# Nanobody edits at a strand and helix of a putative acetyl transferase

This site on a putative acetyl transferase from Enterobacteriaceae posed a mixed chemical problem: a binder had to pair with the backbone of a β-strand while fitting against a neighbouring helix bearing aromatic, acidic and basic side chains.

Target sequence: MKRTGFYAARFNERLLGAVRVTLSGTQGALDSLRVRDVTRRRGVGQYLVEEVIRDNPNVSSWWMADVGVEDRGVMAAFMQALGFTAQHDGWEKR

Starting nanobody: QGQLVESGGGLVQPGGSLRLSCADAGDTFGSYHMAWYRQAPGKERELVARILPRGLLLYADFVKGRFTISRDNAKSTLYLQMNSLKPEDTAMYYCARLSGAYDPVAYWGQGTRVTVSA

Here is the predicted structure of the unmutated complex.
Amino acid sequence: MKRTGFYAARFNERLLGAVRVTLSGTQGALDSLRVRDVTRRRGVGQYLVEEVIRDNPNVSSWWMADVGVEDRGVMAAFMQALGFTAQHDGWEKR
Amino acid sequence: QGQLVESGGGLVQPGGSLRLSCADAGDTFGSYHMAWYRQAPGKERELVARILPRGLLLYADFVKGRFTISRDNAKSTLYLQMNSLKPEDTAMYYCARLSGAYDPVAYWGQGTRVTVSA
Repeated sequence: MKRTGFYAARFNERLLGAVRVTLSGTQGALDSLRVRDVTRRRGVGQYLVEEVIRDNPNVSSWWMADVGVEDRGVMAAFMQALGFTAQHDGWEKR
Repeated sequence: QGQLVESGGGLVQPGGSLRLSCADAGDTFGSYHMAWYRQAPGKERELVARILPRGLLLYADFVKGRFTISRDNAKSTLYLQMNSLKPEDTAMYYCARLSGAYDPVAYWGQGTRVTVSA
């Protein structure tokens, strides 16, 4: 059964970022990652993805689609730091 | 022995707002995953929102940004701010304490009724 939900990171009642997660069996997909303003703490986006993965330890593989918005080395460094590997049109973590 | 008591439900018009509260007398309020569930007549209970000890929030897809879960550890209270309410949100709303991410051995509250009707 496929389940979709939004994870959000909050500090002092302020929403700092969010990502949509779709779970299907032991597979998880991330999309719509948004981070509000560059936070003064390192990597709200990294924190959010890491905690989503921690919250779902039964998921054996994660996917994040590359929708082609921007082709930046920053995105690649971000995804690689999270343990994702570049694929045809997205990113995978096993 | 924790006991969860919900309040704040009521009758509201579509587009309106309500804030639900859940008081928890447990000694370790901030150490637990807590959640709001809802149950409409003839349907199974479904997750609305969950809050984790480290401040991560999970929302069901149908929430679509309309609800905000929060907690106040000083008051041992969990909240659900509900905005832009729709008739489809009509349900009993339950507070729950979860034992972990995958095994919600929950203490349930008695529920508070939310009715959204013209």

Residues are numbered sequentially along each chain, not by an antibody scheme. Initially, the binder's CDR2 and adjoining framework ran along target Thr4 to Arg10. CDR2 also met helix residues Glu51 and Asp55, while CDR3 reached the loop beyond.

Each mutant was made from, and compared with, the best design so far, called the incumbent. All structures and binding changes were computational predictions, not experimental observations.

## Tyr59→Arg

Predicted consequence of Tyr59→Arg: greatly weakened binding. In the binder's CDR2, Tyr59 had shared a backbone hydrogen bond with target Phe6, but the mutant could not be placed reliably. Arginine has the same backbone groups, so the tyrosine side chain may have supported the pairing indirectly.

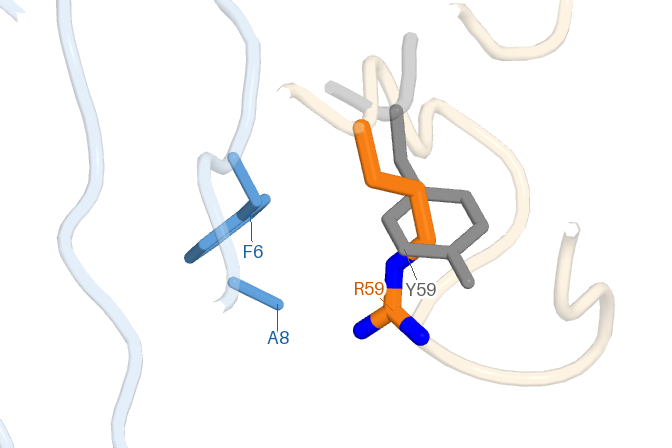
Tyr59→Arg overlaid on the incumbent's pose, with the old side chain gray, the new one orange, and target Phe6 and Ala8 blue. The close-ups each come from a single predicted structure, whose polar contacts are dashed; some don't hold up in repeat predictions, and the text doesn't count them.

## Arg54→Tyr

Note on Arg54→Tyr: modelled binding went down. This CDR2 arginine had formed a salt bridge with target Glu51, despite lying near the target's own Arg54. Tyrosine left the pose uncertain, suggesting that relief from repulsion did not make up for losing arginine.

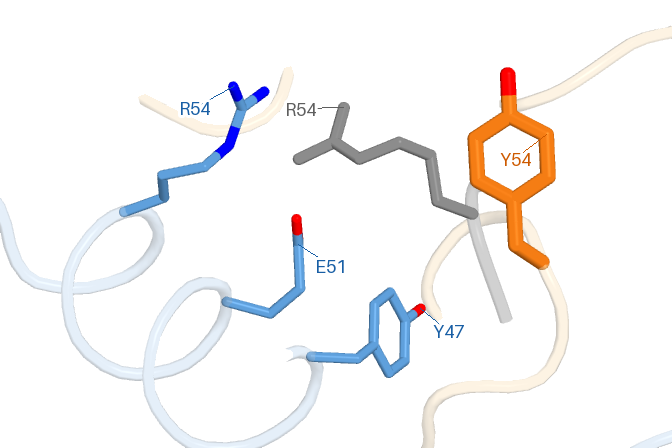
Binder Arg54→Tyr beside target Tyr47, Glu51 and Arg54.

## Leu58→Met

The Leu58→Met mutant was predicted to bind as well as the incumbent. Leucine in CDR2 had rested against target Gly5 and Tyr7. Methionine, similarly nonpolar, kept only the Tyr7 contact, which apparently sufficed. The edit was not retained.

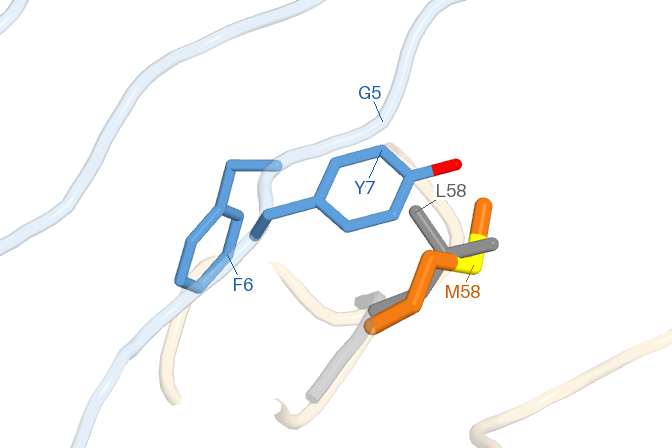
Leu58→Met with target Gly5, Phe6 and Tyr7.

## Leu57→Val

Leu57→Val was expected to leave the complex about as stable, and was set aside. This CDR2 position kept its backbone hydrogen bond to target Ala8, while the shorter side chain leaned on Ala8 instead of Arg10. Binder Tyr102 gained a hydrogen bond to target Asn56, without net benefit.

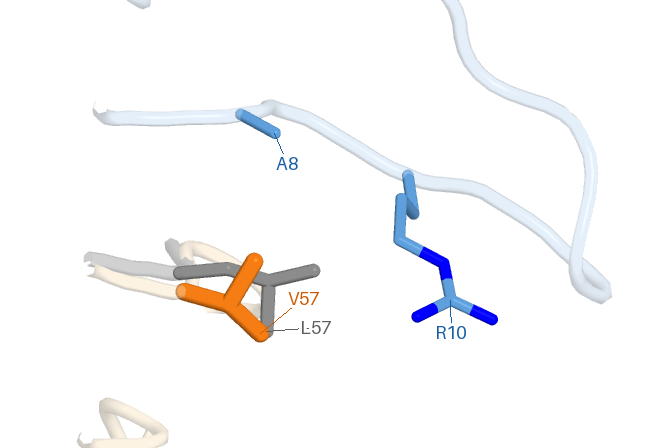
Leu57→Val near target Ala8 and Arg10.

## Ala101→Val

With Ala101→Val in place, the binder was predicted to underperform the incumbent. The CDR3 alanine had only grazed target Asp55, and the mutant had no dependable pose. So faint a contact explained little, although branching close to the backbone may have disturbed the loop.

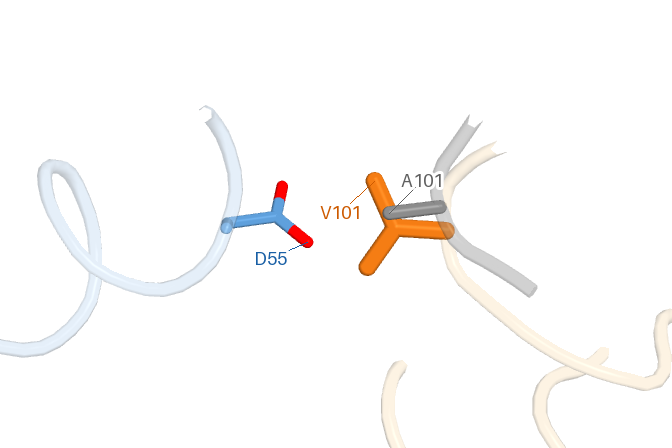
Ala101→Val beside target Asp55.

## Arg50→Gly

Computed consequence of Arg50→Gly: preserved binding. The salt bridge from CDR2 to target Asp55 disappeared, and glycine made no lasting contact. The ion pair had perhaps barely repaid the cost of shedding water. The incumbent stayed.

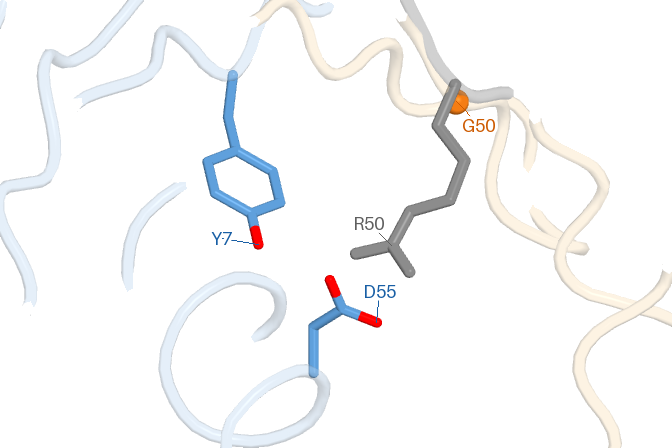
Arg50→Gly with target Tyr7 and Asp55.

## Leu56→His

Note on Leu56→His: predicted binding fell sharply. This CDR2 leucine had nestled against target Tyr7 and Glu51, between strand and helix. The mutant's placement was unreliable, possibly because a rigid, polar ring fitted that space poorly.

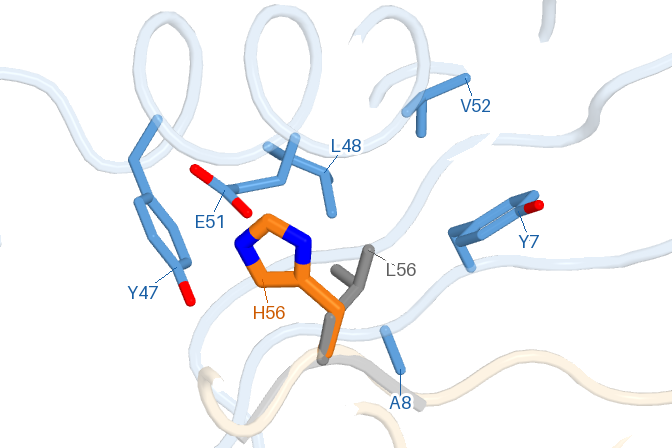
Leu56→His overlaid on the incumbent's pose among target Tyr7, Tyr47, Leu48 and Glu51.

## Ala101→Arg

The Ala101→Arg mutant was expected to bind about as tightly as the incumbent, which it did not replace. Where alanine had brushed target Asp55, arginine lay against Arg54 and Asp55 and hydrogen-bonded to the backbone of target Arg54. Repulsion between the two arginines may have cancelled those gains.

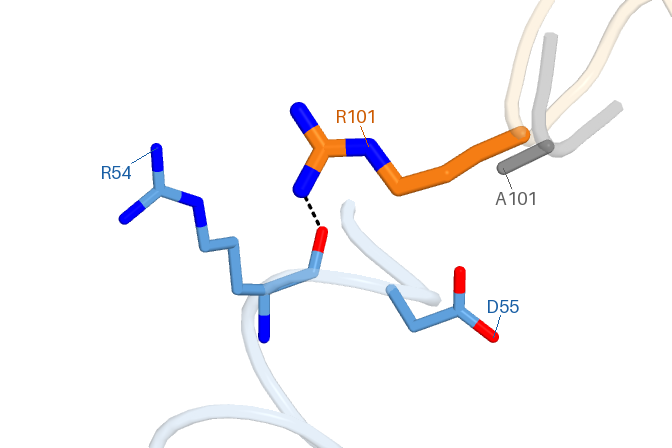
Ala101→Arg beside target Arg54 and Asp55.

## Arg54→Ile

Note: Arg54→Ile was expected to weaken the complex severely. Isoleucine could not replace the binder's salt bridge to target Glu51, and no trustworthy pose emerged. A short, branched hydrocarbon seemed ill suited to this charged part of the helix.

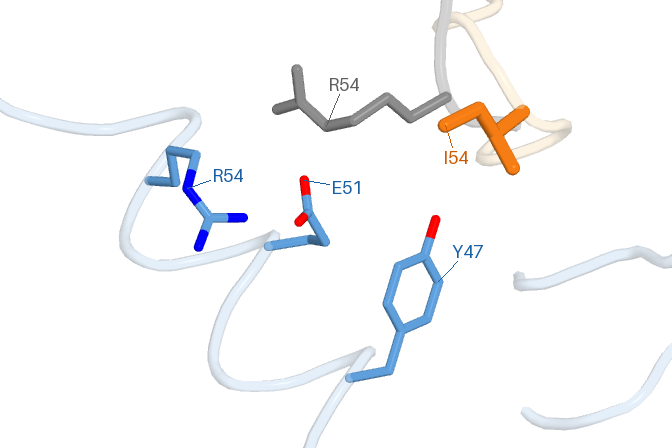
Binder Arg54→Ile with target Tyr47, Glu51 and Arg54.

## Leu56→Val

With Leu56→Val in place, the binder was predicted to outbind the incumbent, and so replaced the starting design. Valine kept leucine's contacts with target Tyr7 and Glu51 and added Tyr47. Binder Arg54 also gained packing against target Glu51 and Arg54. The smaller nonpolar side chain plausibly let CDR2 settle closer to the helix.

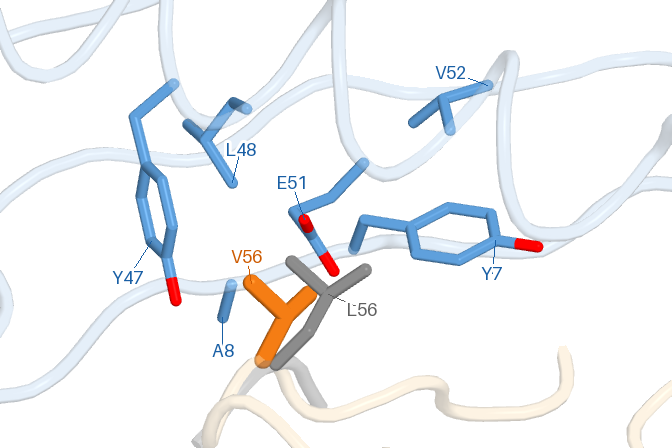
Leu56→Val among target Tyr7, Tyr47, Leu48 and Glu51.

## Leu58→His

Predicted consequence of Leu58→His: greatly strengthened binding. The edit joined Val56 in the incumbent. Leucine had touched target Gly5 and Tyr7, whereas histidine touched only Tyr7. Methionine had done likewise without benefit, so contacts alone did not explain the gain. A flat, polar ring may have complemented the tyrosine better.

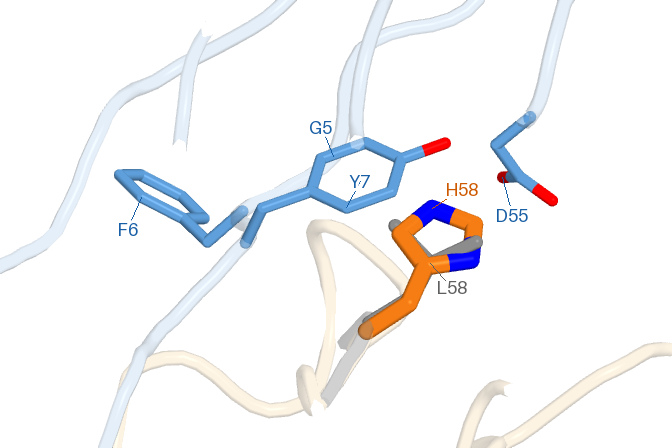
Leu58→His with target Gly5, Phe6, Tyr7 and Asp55.

## Arg54→Tyr

Note on Arg54→Tyr in this newer background: computed binding dropped steeply. Besides its salt bridge, the binder's arginine had by now packed against target Glu51 and made a backbone hydrogen bond to Tyr47. Tyrosine again gave no reliable pose, and the larger penalty perhaps reflected having more to lose.

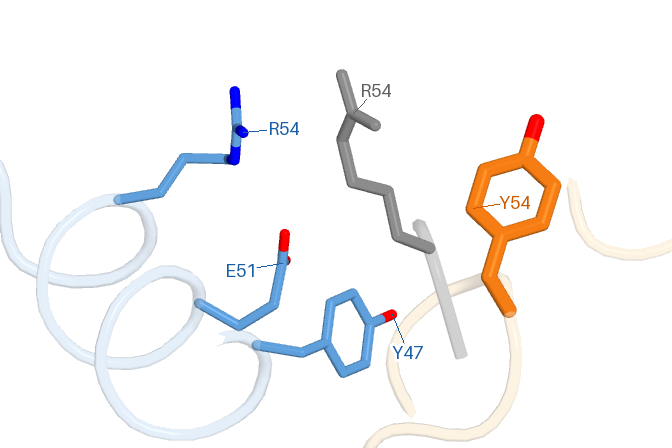
Binder Arg54→Tyr near target Tyr47, Glu51 and Arg54.

## Tyr102→Leu

The Tyr102→Leu mutant was predicted to hold the target as well as the incumbent did. The CDR3 tyrosine had hydrogen-bonded to target Asn56 and the Asp55 backbone while resting on Asn56 and Pro57. Leucine kept only the Pro57 contact, suggesting that those hydrogen bonds added little overall. Tyrosine stayed.

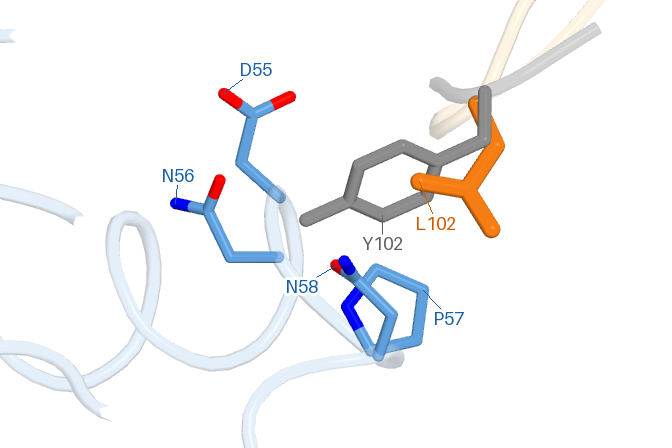
Tyr102→Leu beside target Asp55, Asn56, Pro57 and Asn58.

## Tyr59→Val

Tyr59→Val was expected to weaken the complex. The backbone hydrogen bond to target Phe6 survived, and binder Lys64 gained contact with Phe6, while binder Tyr102 lost its packing against target Asn56. Valine suits β-strands, but apparently lacked some support that the aromatic ring had supplied.

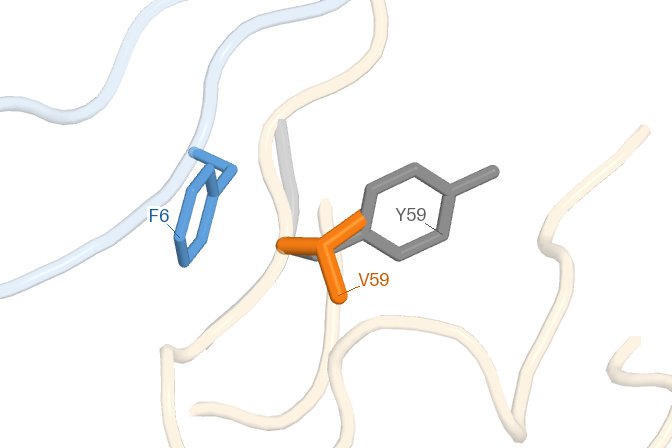
Tyr59→Val next to target Phe6.

## Tyr59→Asp

With Tyr59→Asp in place, the modelled binder fell far short of the incumbent. Tyrosine had paired with the backbone of target Phe6, whereas this mutant could not be positioned with confidence. Both charges had now fared badly here, pointing to a preference for an uncharged side chain.

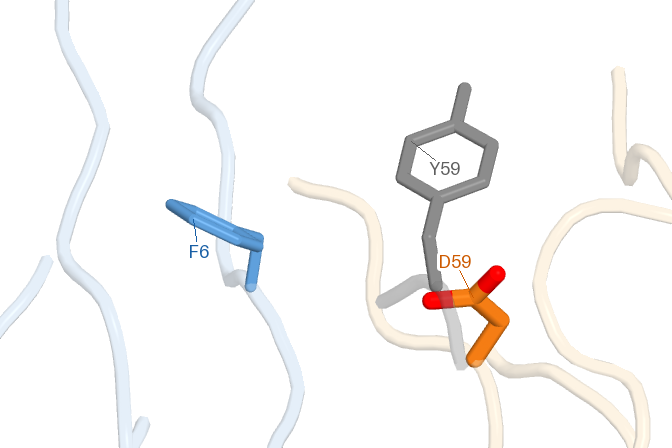
Tyr59→Asp next to target Phe6.

## Leu57→Glu

Computed consequence of Leu57→Glu: strengthened binding. Glutamate preserved the backbone hydrogen bond to target Ala8 and the packing against Arg10, and added a salt bridge to Arg10. Since valine had made no difference here, the complementary charge was the likely benefit. The edit was carried forward with Val56 and His58.

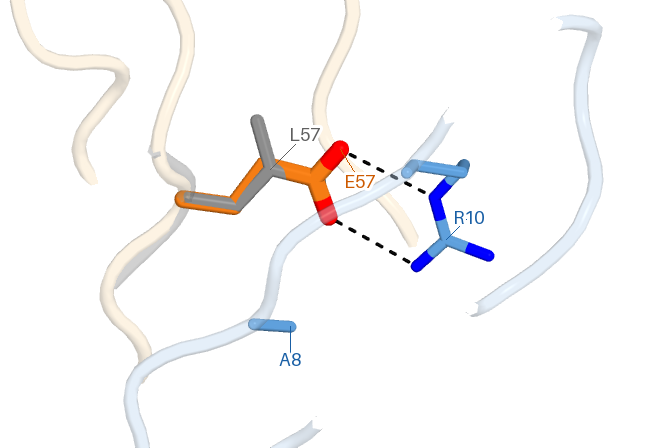
Leu57→Glu with target Ala8 and Arg10.

## His58→Asn

The His58→Asn mutant was expected to bind as tightly as the incumbent, and was not adopted. Asparagine stayed against target Tyr7 and added a hydrogen bond to the Phe6 backbone, while binder Tyr102 lost its hydrogen bond and packing with target Asp55. Compact polarity, more than aromaticity, therefore seemed to suit position 58.

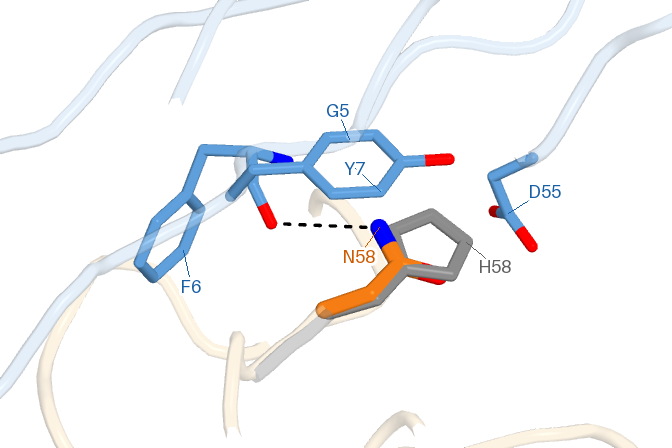
His58→Asn with target Gly5, Phe6, Tyr7 and Asp55.

## Arg54→Val

Note: Arg54→Val was predicted to weaken the complex. The binder's arginine had made a backbone hydrogen bond to target Tyr47 and lain against Glu51, but valine scarcely reached either. The incumbent no longer showed the Glu51 salt bridge, so arginine's reach probably mattered alongside its charge.

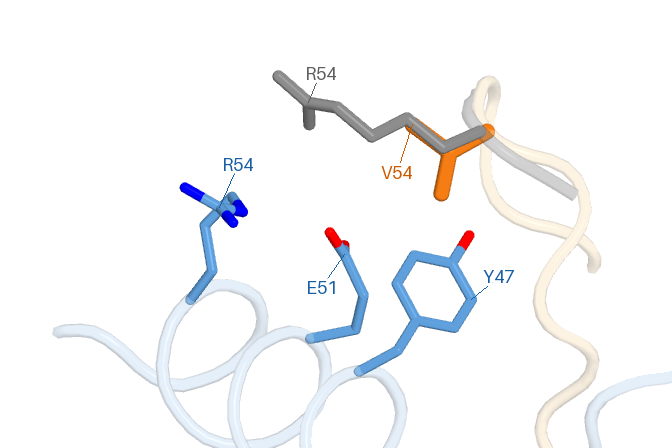
Binder Arg54→Val with target Tyr47, Glu51 and Arg54.

## What this target wants

The best design carried Leu56→Val/Leu57→Glu/Leu58→His. It had a confidently modelled interface and was predicted to bind far better than the start.

Final sequence: QGQLVESGGGLVQPGGSLRLSCADAGDTFGSYHMAWYRQAPGKERELVARILPRGVEHYADFVKGRFTISRDNAKSTLYLQMNSLKPEDTAMYYCARLSGAYDPVAYWGQGTRVTVSA

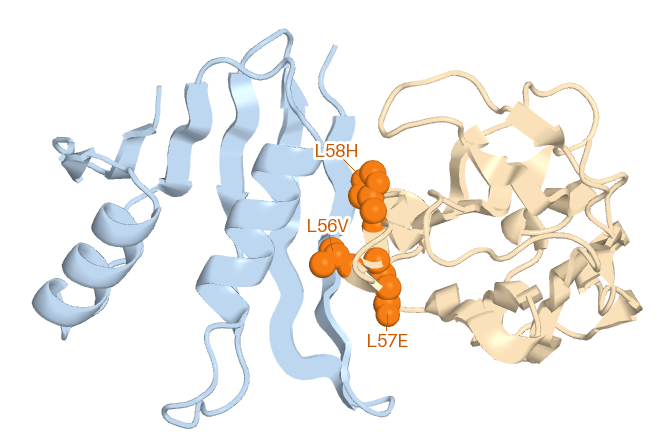
The final complex, with the target pale blue, the binder pale orange, and binder side chains Val56, Glu57 and His58 as orange spheres.

The predictions favored an interface carried by CDR2, with binder positions 57 and 59, plus framework position 61, pairing backbones with target Ala8, Phe6 and Thr4. They preferred a small aliphatic residue at 56 between strand and helix, an acid at 57 facing target Arg10, and a compact polar residue at 58 against target Tyr7. Arginine at binder position 54 and tyrosine at 59 outranked every replacement tried, whereas positions 50 and 102 each tolerated the one edit tested.

The predictions argued against histidine at binder position 56, valine at 101, aromatic or branched hydrophobic residues at 54, and valine or, especially, a charged residue at 59.